Target: blue light- and temperature-regulated antirepressor YcgF, from Verrucomicrobiota

Target sequence: MSLVRLLYVSHLAKGCGPDELGKILEVSRRNNRKNGVTGALCYSARGFLQCLEGPAAAVNQLYRTIARDDRHLDVTLLDYADIQTRAFGDWSMAYVREDEIDRKILKRIRGAESFDPFDMAAGEAMDLLKEVVRERKEFLARQQAASED

Starting antibody, HC then LC, numbered sequentially along each chain: VH: DVQLQESGPSLVKPSQTLSLTCSVTGDSILLGSYSWIRKFPGNRLEYMGFVDYDGKAYYNPSLKSRISITRDTSKNQYYLDLNSVTTEDTATYYCANMTLKYWGQGTLVTVSA VL: DIVLTQSPATLSVTPGNSVSLSCRASQSVGTSLHWYQQKSHESPRLLIKYADRLESGIPSRFSGSGSGTDFTLSINSVETEDFGMYFCQQYNRALSTFGGGTKLEIK

Predicted starting complex, target first:
Amino acid sequence: MSLVRLLYVSHLAKGCGPDELGKILEVSRRNNRKNGVTGALCYSARGFLQCLEGPAAAVNQLYRTIARDDRHLDVTLLDYADIQTRAFGDWSMAYVREDEIDRKILKRIRGAESFDPFDMAAGEAMDLLKEVVRERKEFLARQQAASED
Amino acid sequence: DVQLQESGPSLVKPSQTLSLTCSVTGDSILLGSYSWIRKFPGNRLEYMGFVDYDGKAYYNPSLKSRISITRDTSKNQYYLDLNSVTTEDTATYYCANMTLKYWGQGTLVTVSA
Amino acid sequence: DIVLTQSPATLSVTPGNSVSLSCRASQSVGTSLHWYQQKSHESPRLLIKYADRLESGIPSRFSGSGSGTDFTLSINSVETEDFGMYFCQQYNRALSTFGGGTKLEIK
Repeated sequence: MSLVRLLYVSHLAKGCGPDELGKILEVSRRNNRKNGVTGALCYSARGFLQCLEGPAAAVNQLYRTIARDDRHLDVTLLDYADIQTRAFGDWSMAYVREDEIDRKILKRIRGAESFDPFDMAAGEAMDLLKEVVRERKEFLARQQAASED
Repeated sequence: DVQLQESGPSLVKPSQTLSLTCSVTGDSILLGSYSWIRKFPGNRLEYMGFVDYDGKAYYNPSLKSRISITRDTSKNQYYLDLNSVTTEDTATYYCANMTLKYWGQGTLVTVSA
Repeated sequence: DIVLTQSPATLSVTPGNSVSLSCRASQSVGTSLHWYQQKSHESPRLLIKYADRLESGIPSRFSGSGSGTDFTLSINSVETEDFGMYFCQQYNRALSTFGGGTKLEIK
């Protein structure tokens, strides 16, 4: 089975609040672990940006489920490609909220202090996800090391 | 809007465990990281630790042997347990989100015999 | 640990005058330095994030500046509701820390 990477953006439906988003993330992480899917999600008031990686059948079926879910609006595919290695292989779904992103990363990639995932080229969006997840992983590693002192 | 509220005892005896609850409304603890902070008499603030949105907790090393931060995602609550307290743990305890924008009202906990 | 040193410890001011509060870090925190106000019997309130970004809903008489190790909170034309404690906080390093605070009181 070939590995693929799928990158998409969407909006949350009006009236879909934090409780619904929390449930979406929880179900996504559980199903991703079961199906060998990894990825990253960056979320803001302006939309979802999500990368899915895994076996083509699993990723494609997950994307179809997302596209049919009425909690996701304007689901837009940015990129789909064969890959040799996962960018987010340590994560069933890495998650970063926009207000927790280092301002310097946003300025470097977007030239601004916020982002609109619908106004991003696929390359920009993938660079953002990689950078924010890497910074998050490094941050948590520092916290773990400090806790062990 | 996000709201946090601390609850628990206001008086704890030395050597016991201080246990507090933070109830979160307006956000899901699955979507964010949440912290405990305390303010001592004399206005010194201390960051105690946080629980990340995947449930792993991280602690101030000065408290590491005594502190536990846990959560119940079904109740949208997270908890502080501080073991083996002394009078020096007397403080106002706050829950807050990771960026420290949203704070609970604070609860004064006195450790006294 | 990154130590944040706030000065002065107490600042007495007549309403209408302007003040500046200092926060110095023991090592660079970049721009990851945040300012809070705490009035008596209230929870801390975020004023400035990332050194100079005014939080939504905070009056424009508050401003922040600095990077690295030296940071300033400025209050133009202090109002009576501004009296209380002010804290800086860093969130750049593994352990988040707070400054010791500056008490702003009526002269």

Every structure and every binding outcome here comes from a computer model's judgment of the interface; nothing has been measured at the bench.

## Round 1

The edits are HC p.Tyr53Leu, HC p.Tyr59Ala, LC p.Gly30Ser and LC p.Tyr91Ile. The edited binder is predicted to engage the target far less strongly than the current lead, which at this point is the starting antibody.

In the lead, HC Tyr53 (CDR-H2) packs against target Arg29, Tyr95 and Arg136, and its side chain hydrogen-bonds to the backbone of Tyr95. HC Tyr59, also in CDR-H2, uses its own backbone to bond target Ser147. LC Tyr91 (CDR-L3) packs on target Phe139, while LC Gly30 (CDR-L1) has no lasting contact. With the edits in, the model can't place the binder reliably, so there are no new contacts to read. Losing aromatic rings and hydroxyls probably hurts, but the four edits can't be separated. The lead stays.

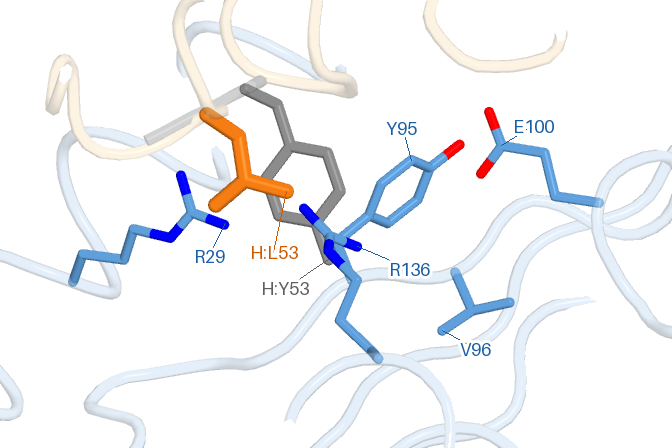
HC p.Tyr53Leu, with the old side chain in gray, the new one in orange and target residues, including Arg29, Tyr95 and Arg136, in blue. These views use one predicted model apiece and draw its polar contacts as dashes; a bond that most other predictions lack is treated as absent in the text.

## Round 2

This edit set is HC p.Leu31Asp, HC p.Tyr58Arg, LC p.Tyr50His and LC p.Tyr91Trp. It yields a binder that, compared with the current lead, is predicted to grip the target far less firmly.

HC Leu31 (CDR-H1) starts out packed on target Pro18, Leu21, Gly22 and Tyr95, with backbone hydrogen bonds to Tyr95 and Arg97. HC Tyr58 (CDR-H2) covers target Leu140, Gln143 and Gln144. LC Tyr91 packs on Phe139, and LC Tyr50 (CDR-L2) touches nothing steadily. Again the model finds no trustworthy arrangement for the edited binder. One likely problem is Asp31, which puts a charge where a greasy side chain met Pro18 and Leu21. The lead is unchanged.

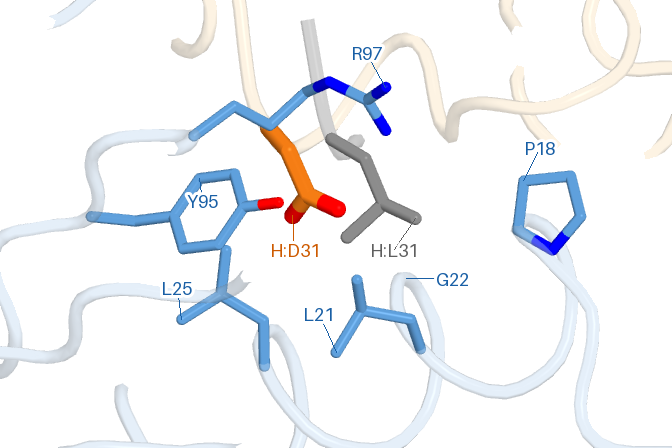
HC p.Leu31Asp beside target Pro18, Leu21, Gly22, Tyr95 and Arg97.

## Round 3

Next come HC p.Ser28Gln, HC p.Tyr59Arg and LC p.Leu95Pro. So, the triple edit versus the current lead: the variant is predicted to bind weaker.

HC Ser28 (CDR-H1) only grazes target Pro18 and Gly22. Gln28 does more, hydrogen-bonding to Asp19 and packing on Asp19 and Gly22. Arg59 keeps the backbone bond to Ser147. LC Pro95, in CDR-L3, gives up a marginal contact with Gln143. Nearby, HC Leu31 picks up Leu25 while HC Leu30 loses Gly22. These contacts don't explain the loss. The lead stays put.

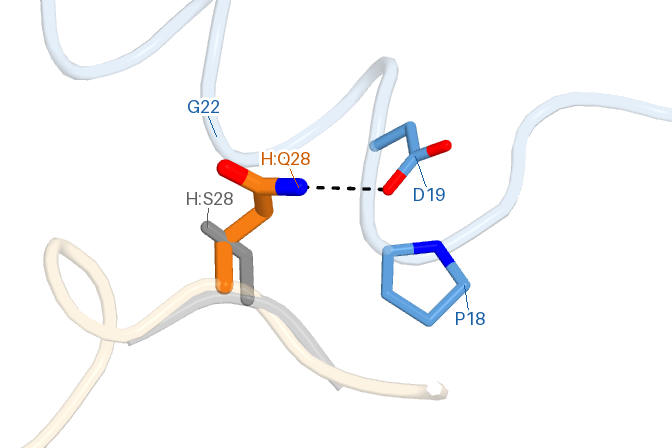
HC p.Ser28Gln near target Pro18, Asp19 and Gly22.

## Round 4

Scored: HC p.Met98Phe, LC p.Arg53Thr and LC p.Asn92Gly. Predicted verdict: gain.

HC Met98 (CDR-H3) packs on target Phe139; Phe98 keeps that contact and adds Glu100. LC Arg53 (CDR-L2) has only a faint contact with Arg103 and Glu113, and Thr53 has none that lasts. LC Gly92 (CDR-L3) forms a backbone hydrogen bond to Arg142, where Asn92 made just a slight contact. HC Lys64 also gains a side-chain bond to the backbone of Asp149. An aromatic ring facing Phe139 plausibly helps, though the edits aren't tested apart. All three carry forward in the new lead.

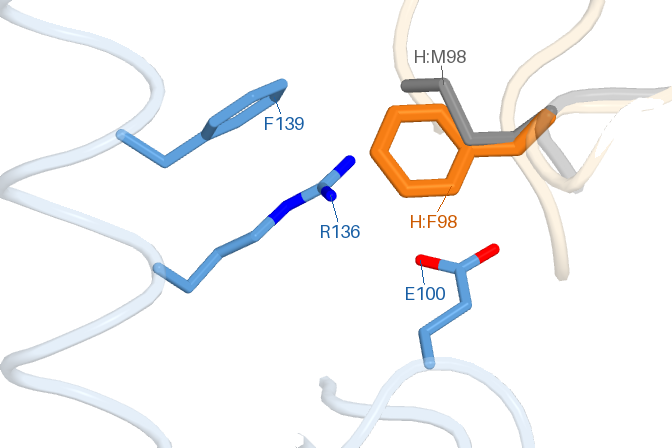
HC p.Met98Phe with target Glu100, Arg136 and Phe139.

## Round 5

Four edits go onto the new lead: HC p.Asp27Gly, HC p.Phe98Arg, HC p.Thr99Ser and LC p.Gly92Ala. The variant is predicted to engage the target far less strongly than the current lead does.

HC Asp27 (CDR-H1) holds a salt bridge with target Arg97, which glycine can't make. HC Phe98 packs on Glu100 and Phe139, its neighbor Thr99 lightly touches Asp99 and Glu100, and LC Gly92 has its backbone bond to Arg142. The edited complex has no dependable pose, so the fate of each contact is unknown. Losing Asp27's charge is a reasonable suspect, but not an isolated one. None of these edits is kept.

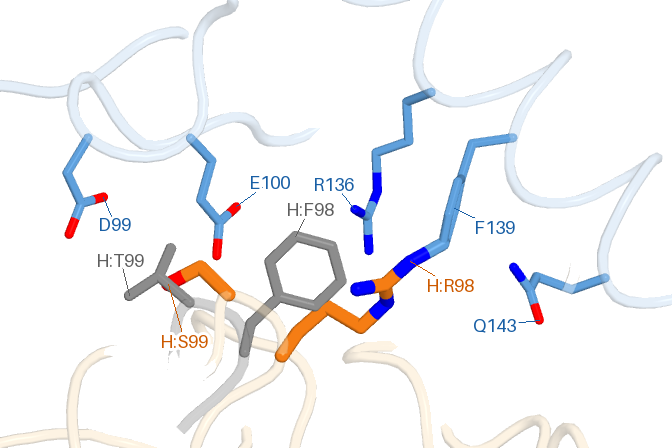
HC p.Phe98Arg and HC p.Thr99Ser near target Asp99, Glu100 and Phe139.

## Round 6

HC p.Leu31Gly, HC p.Phe98Leu and LC p.Gly92Asn together yield a binder that, compared with the current lead, is predicted to grip the target less firmly.

Gly31 keeps only weak contact with target Leu25 and Tyr95, losing leucine's packing and both backbone bonds. Leu98 still packs on Phe139 but not on Glu100. Asn92 retains the backbone bond to Arg142. HC Tyr53 shifts from Tyr95 to Trp91, and HC Lys64 trades its Asp149 bond for packing on Ser147. HC Leu30 gains a backbone bond to Arg29. Glycine's missing side chain is the likeliest cost. The lead holds.

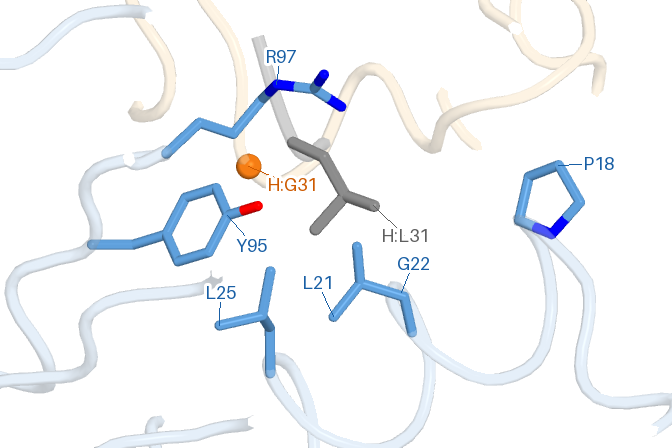
HC p.Leu31Gly beside target Pro18, Leu21, Leu25, Tyr95 and Arg97.

## Round 7

The edits are HC p.Gly26Ser, HC p.Phe50Met and HC p.Tyr58Thr. So, this variant versus the current lead: it is predicted to bind weaker.

HC Phe50 (CDR-H2) packs on target Phe139, Leu140 and Gln143; Met50 keeps only Phe139. Thr58 reaches Gln143 and Ser147 but drops Leu140 and Gln144. Residue 26, in CDR-H1, merely brushes Pro18 either way. HC Leu31 loses its backbone bonds, and HC Ser33 its bond to Arg136. New salt bridges from HC Lys101 to Asp99 and LC Asp52 to Lys104, plus a backbone bond from LC Tyr50 to Lys104, don't make up for it. Less aromatic surface is a plausible cause. No change to the lead.

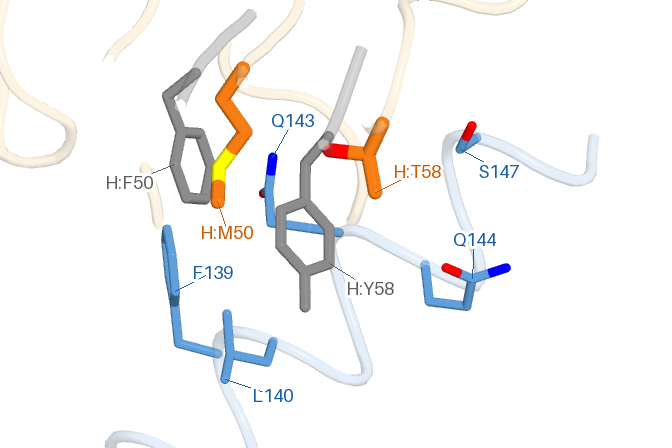
HC p.Tyr58Thr and HC p.Phe50Met with target Phe139, Leu140, Gln143 and Ser147.

## Round 8

Scored: HC p.Leu31Gly, HC p.Tyr53Phe, HC p.Phe98Leu and LC p.Gly92Asn. Predicted verdict: a large loss.

This is round 6 plus Tyr53Phe, against the same lead, so the comparison is useful. Tyr53 packs on target Tyr95 and Arg136 and hydrogen-bonds to Arg136 and to the backbone of Tyr95. Phe53 packs on Arg29 and Trp91 instead. The other three edits behave much as before. The deeper predicted loss points to Phe53, probably because it lacks the hydroxyl, at least in this background. The lead remains.

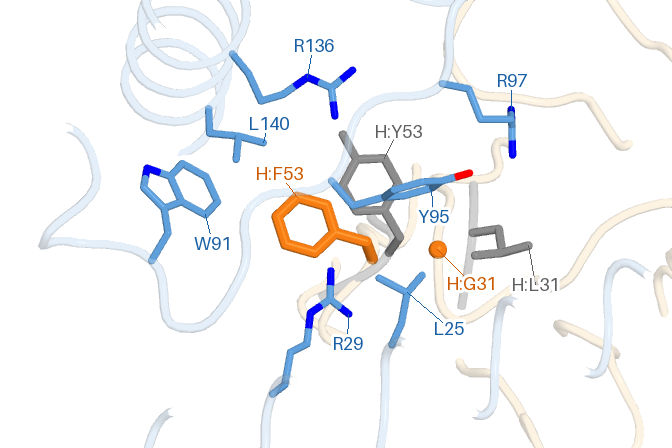
HC p.Tyr53Phe and HC p.Leu31Gly near target Arg29, Trp91, Tyr95 and Arg136.

## Round 9

Now HC p.Tyr53Trp, HC p.Lys56Leu, HC p.Tyr58Ile and LC p.Thr31Ala. The variant is predicted to engage the target less strongly than the current lead does.

Trp53 still packs on target Tyr95 and Arg136, without tyrosine's hydrogen bonds. Leu56 (CDR-H2) packs on Gln144 where Lys56 hydrogen-bonded to it. Ile58 loses Leu140, and LC Ala31 (CDR-L1) loses all steady contact with Lys104. HC Pro61 gains Ser147, while HC Lys64 loses Asp149. Swapping polar partners for greasy ones likely costs hydrogen bonds here. These edits are dropped.

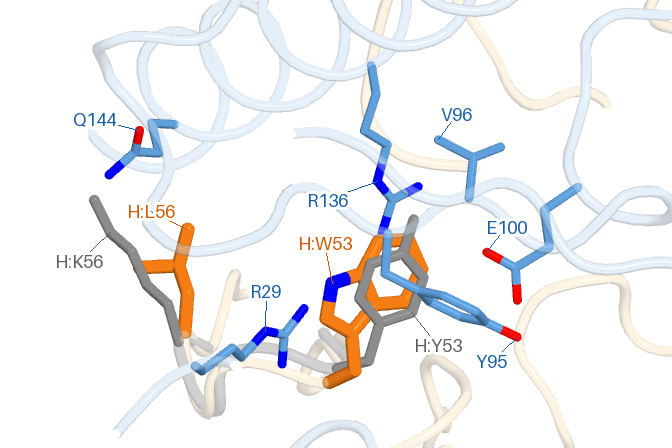
HC p.Tyr53Trp and HC p.Lys56Leu near target Tyr95, Arg136 and Gln144.

## Round 10

HC p.Ser33Gly, HC p.Thr99Ile, LC p.Ser32Lys and LC p.Arg93Gln yield a binder that, compared with the current lead, is predicted to grip the target more firmly.

Gly33 (CDR-H1) gives up a hydrogen bond to target Arg136, and Gln93 (CDR-L3) a backbone bond to Gln143. In return, Ile99 packs properly on Asp99 and Glu100, and Lys32 (CDR-L1) forms a salt bridge with Glu135. LC Tyr50 bonds to the backbone of Glu100 and, through its own backbone, to Lys104; LC Asp52 pairs with Lys104. HC Leu31 loses its backbone bonds and HC Tyr53 its bond to Tyr95. The added charge pairing may outweigh those losses. All four edits join the lead.

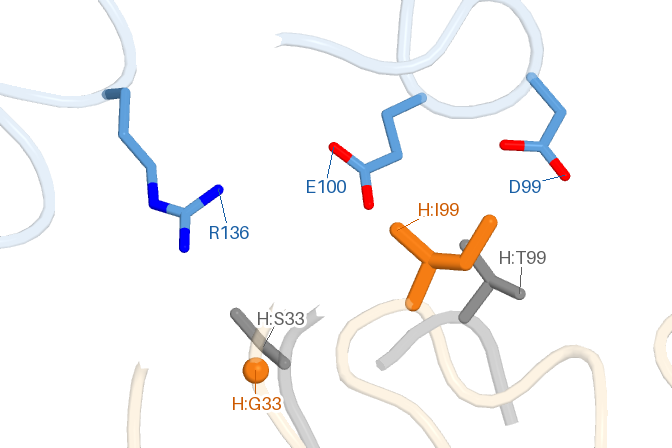
HC p.Thr99Ile and HC p.Ser33Gly near target Asp99, Glu100 and Arg136.

## Round 11

The edits are HC p.Ser28Thr, HC p.Asp52Gly, HC p.Tyr53Leu and HC p.Phe98His. So, the variant versus the current lead: it is predicted to bind weaker.

HC Asp52 (CDR-H2) has a salt bridge with target Arg136, and Gly52 has nothing. His98 swaps packing on Arg136 and Phe139 for packing and a hydrogen bond at Glu100. Thr28 packs on Pro18 and Asp19, and Leu53 on Arg29 and Tyr95, so those two contacts don't look worse. The lost salt bridge is a plausible cause. The lead stands.

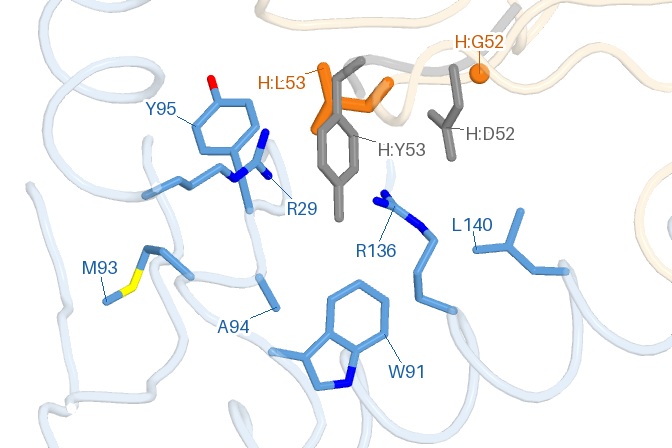
HC p.Tyr53Leu and HC p.Asp52Gly near target Arg29, Tyr95 and Arg136.

## Round 12

Scored: LC p.Tyr91Asn and LC p.Leu95Pro. Predicted verdict: gain.

Both sit in CDR-L3. Tyr91 packs on target Phe139, whereas Asn91 only skims Phe139 and Arg142. Pro95 loses a slight touch on Gln143. LC Ala94 swaps its backbone bond to Gln143 for packing on the same residue. On paper that is less contact, so the contacts don't account for the gain. Both edits carry forward.

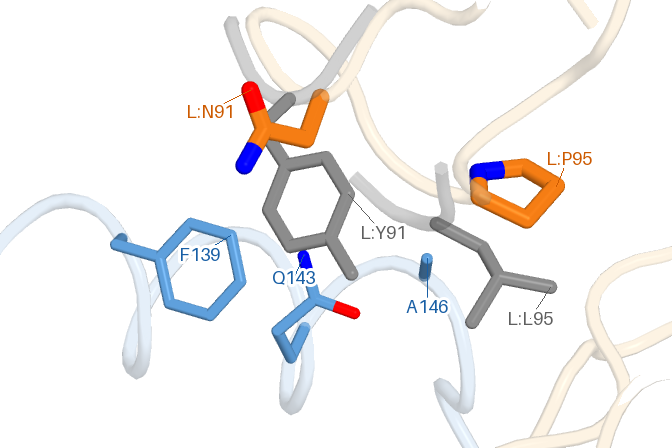
LC p.Tyr91Asn and LC p.Leu95Pro near target Phe139, Gln143 and Ala146.

## Round 13

On this lead go HC p.Tyr53Trp, LC p.Lys49Glu, LC p.Tyr50Phe and LC p.Asp52Glu. The variant is predicted to engage the target less strongly than the current lead does.

Trp53 adds target Tyr95 to Arg29, and HC Phe98 gains Glu100. The light chain fares worse. Lys49 (framework) loses its bond to the backbone of Asp99, Phe50 loses the bonds to Glu100 and Lys104, and Glu52 loses the salt bridge with Lys104. Fewer polar and charged links probably explain the drop. The lead is kept.

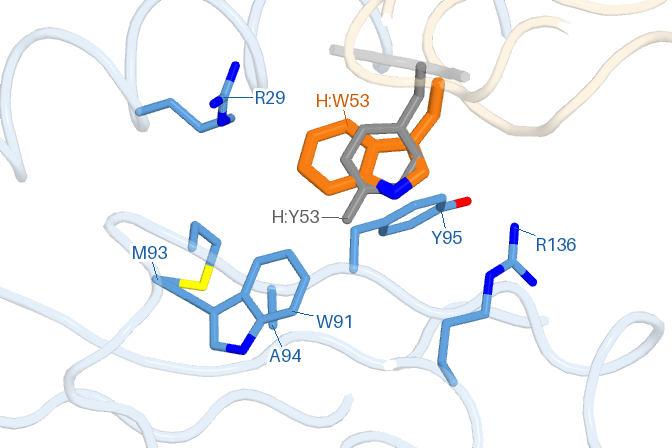
HC p.Tyr53Trp near target Arg29, Trp91, Tyr95 and Arg136.

## Round 14

HC p.Leu30Val and HC p.Phe50Asn yield a binder that, compared with the current lead, is predicted to grip the target far less firmly.

Val30 (CDR-H1) still packs on target Gly22 and Glu26 and gains a backbone bond to Arg29. Asn50 replaces packing on Phe139, Leu140 and Gln143 with one hydrogen bond to Gln143. HC Tyr53 gains Trp91. Putting a small polar group where an aromatic ring sat is the likelier problem. Neither edit is kept.

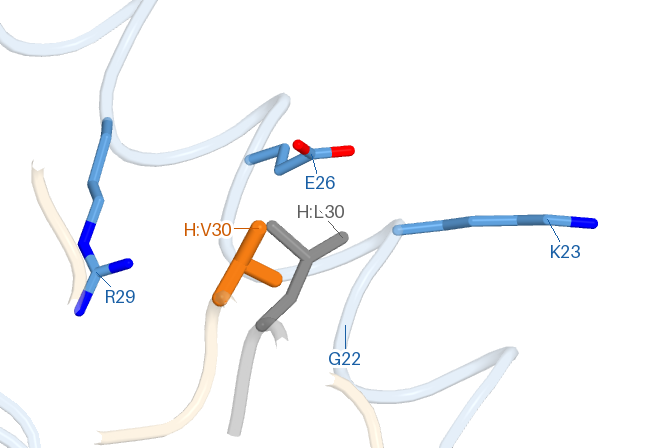
HC p.Leu30Val near target Gly22, Glu26 and Arg29.

## Where it ends up

The best design is the lead set in round 12, predicted to bind far better than the starting antibody.

Final sequence, HC then LC: VH: DVQLQESGPSLVKPSQTLSLTCSVTGDSILLGGYSWIRKFPGNRLEYMGFVDYDGKAYYNPSLKSRISITRDTSKNQYYLDLNSVTTEDTATYYCANFILKYWGQGTLVTVSA VL: DIVLTQSPATLSVTPGNSVSLSCRASQSVGTKLHWYQQKSHESPRLLIKYADTLESGIPSRFSGSGSGTDFTLSINSVETEDFGMYFCQQNGQAPSTFGGGTKLEIK

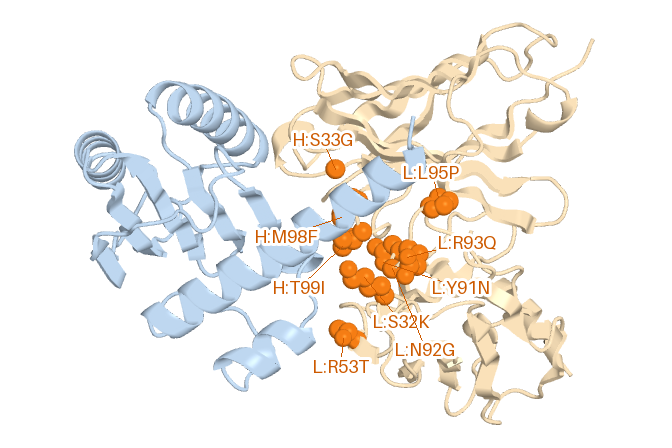
The whole final complex, with the target pale blue, the binder pale orange and the side chains that differ from the start as orange spheres.

## What this target wants from a binder

The predictions favor greasy and aromatic heavy-chain side chains framed by charge pairs. Leu31 suits target Pro18, Leu21 and Tyr95; Asp and Gly there appear only in losing sets. Phe50 and Phe98 suit the area around Phe139. Met or Asn at 50, and Arg, Leu or His at 98, all come with losses. Tyr58 also looks worth keeping, since Arg, Thr and Ile all arrive in weaker sets.

Keep HC Tyr53: Leu, Phe and Trp never feature in a gain, and Phe has the clearest evidence against it. Keep acids at HC 27 and 52 to pair with target Arg97 and Arg136. On the light chain, Lys49, Tyr50 and Asp52 look best left as a group, because they were changed together.

Other positions are less certain. HC Ile99 and LC Gly92 came in with winning sets, untested alone. LC Lys32 did too, but the final model shows it near Arg142, a like charge, without its earlier salt bridge. LC 91 accepts Asn in a winning pair, while Ile and Trp sit in badly losing sets. LC Pro95 appears in both a loss and a gain. Above all, avoid charged or small polar replacements in the greasy heavy-chain core, and don't count contacts alone: round 12 improves the prediction with fewer.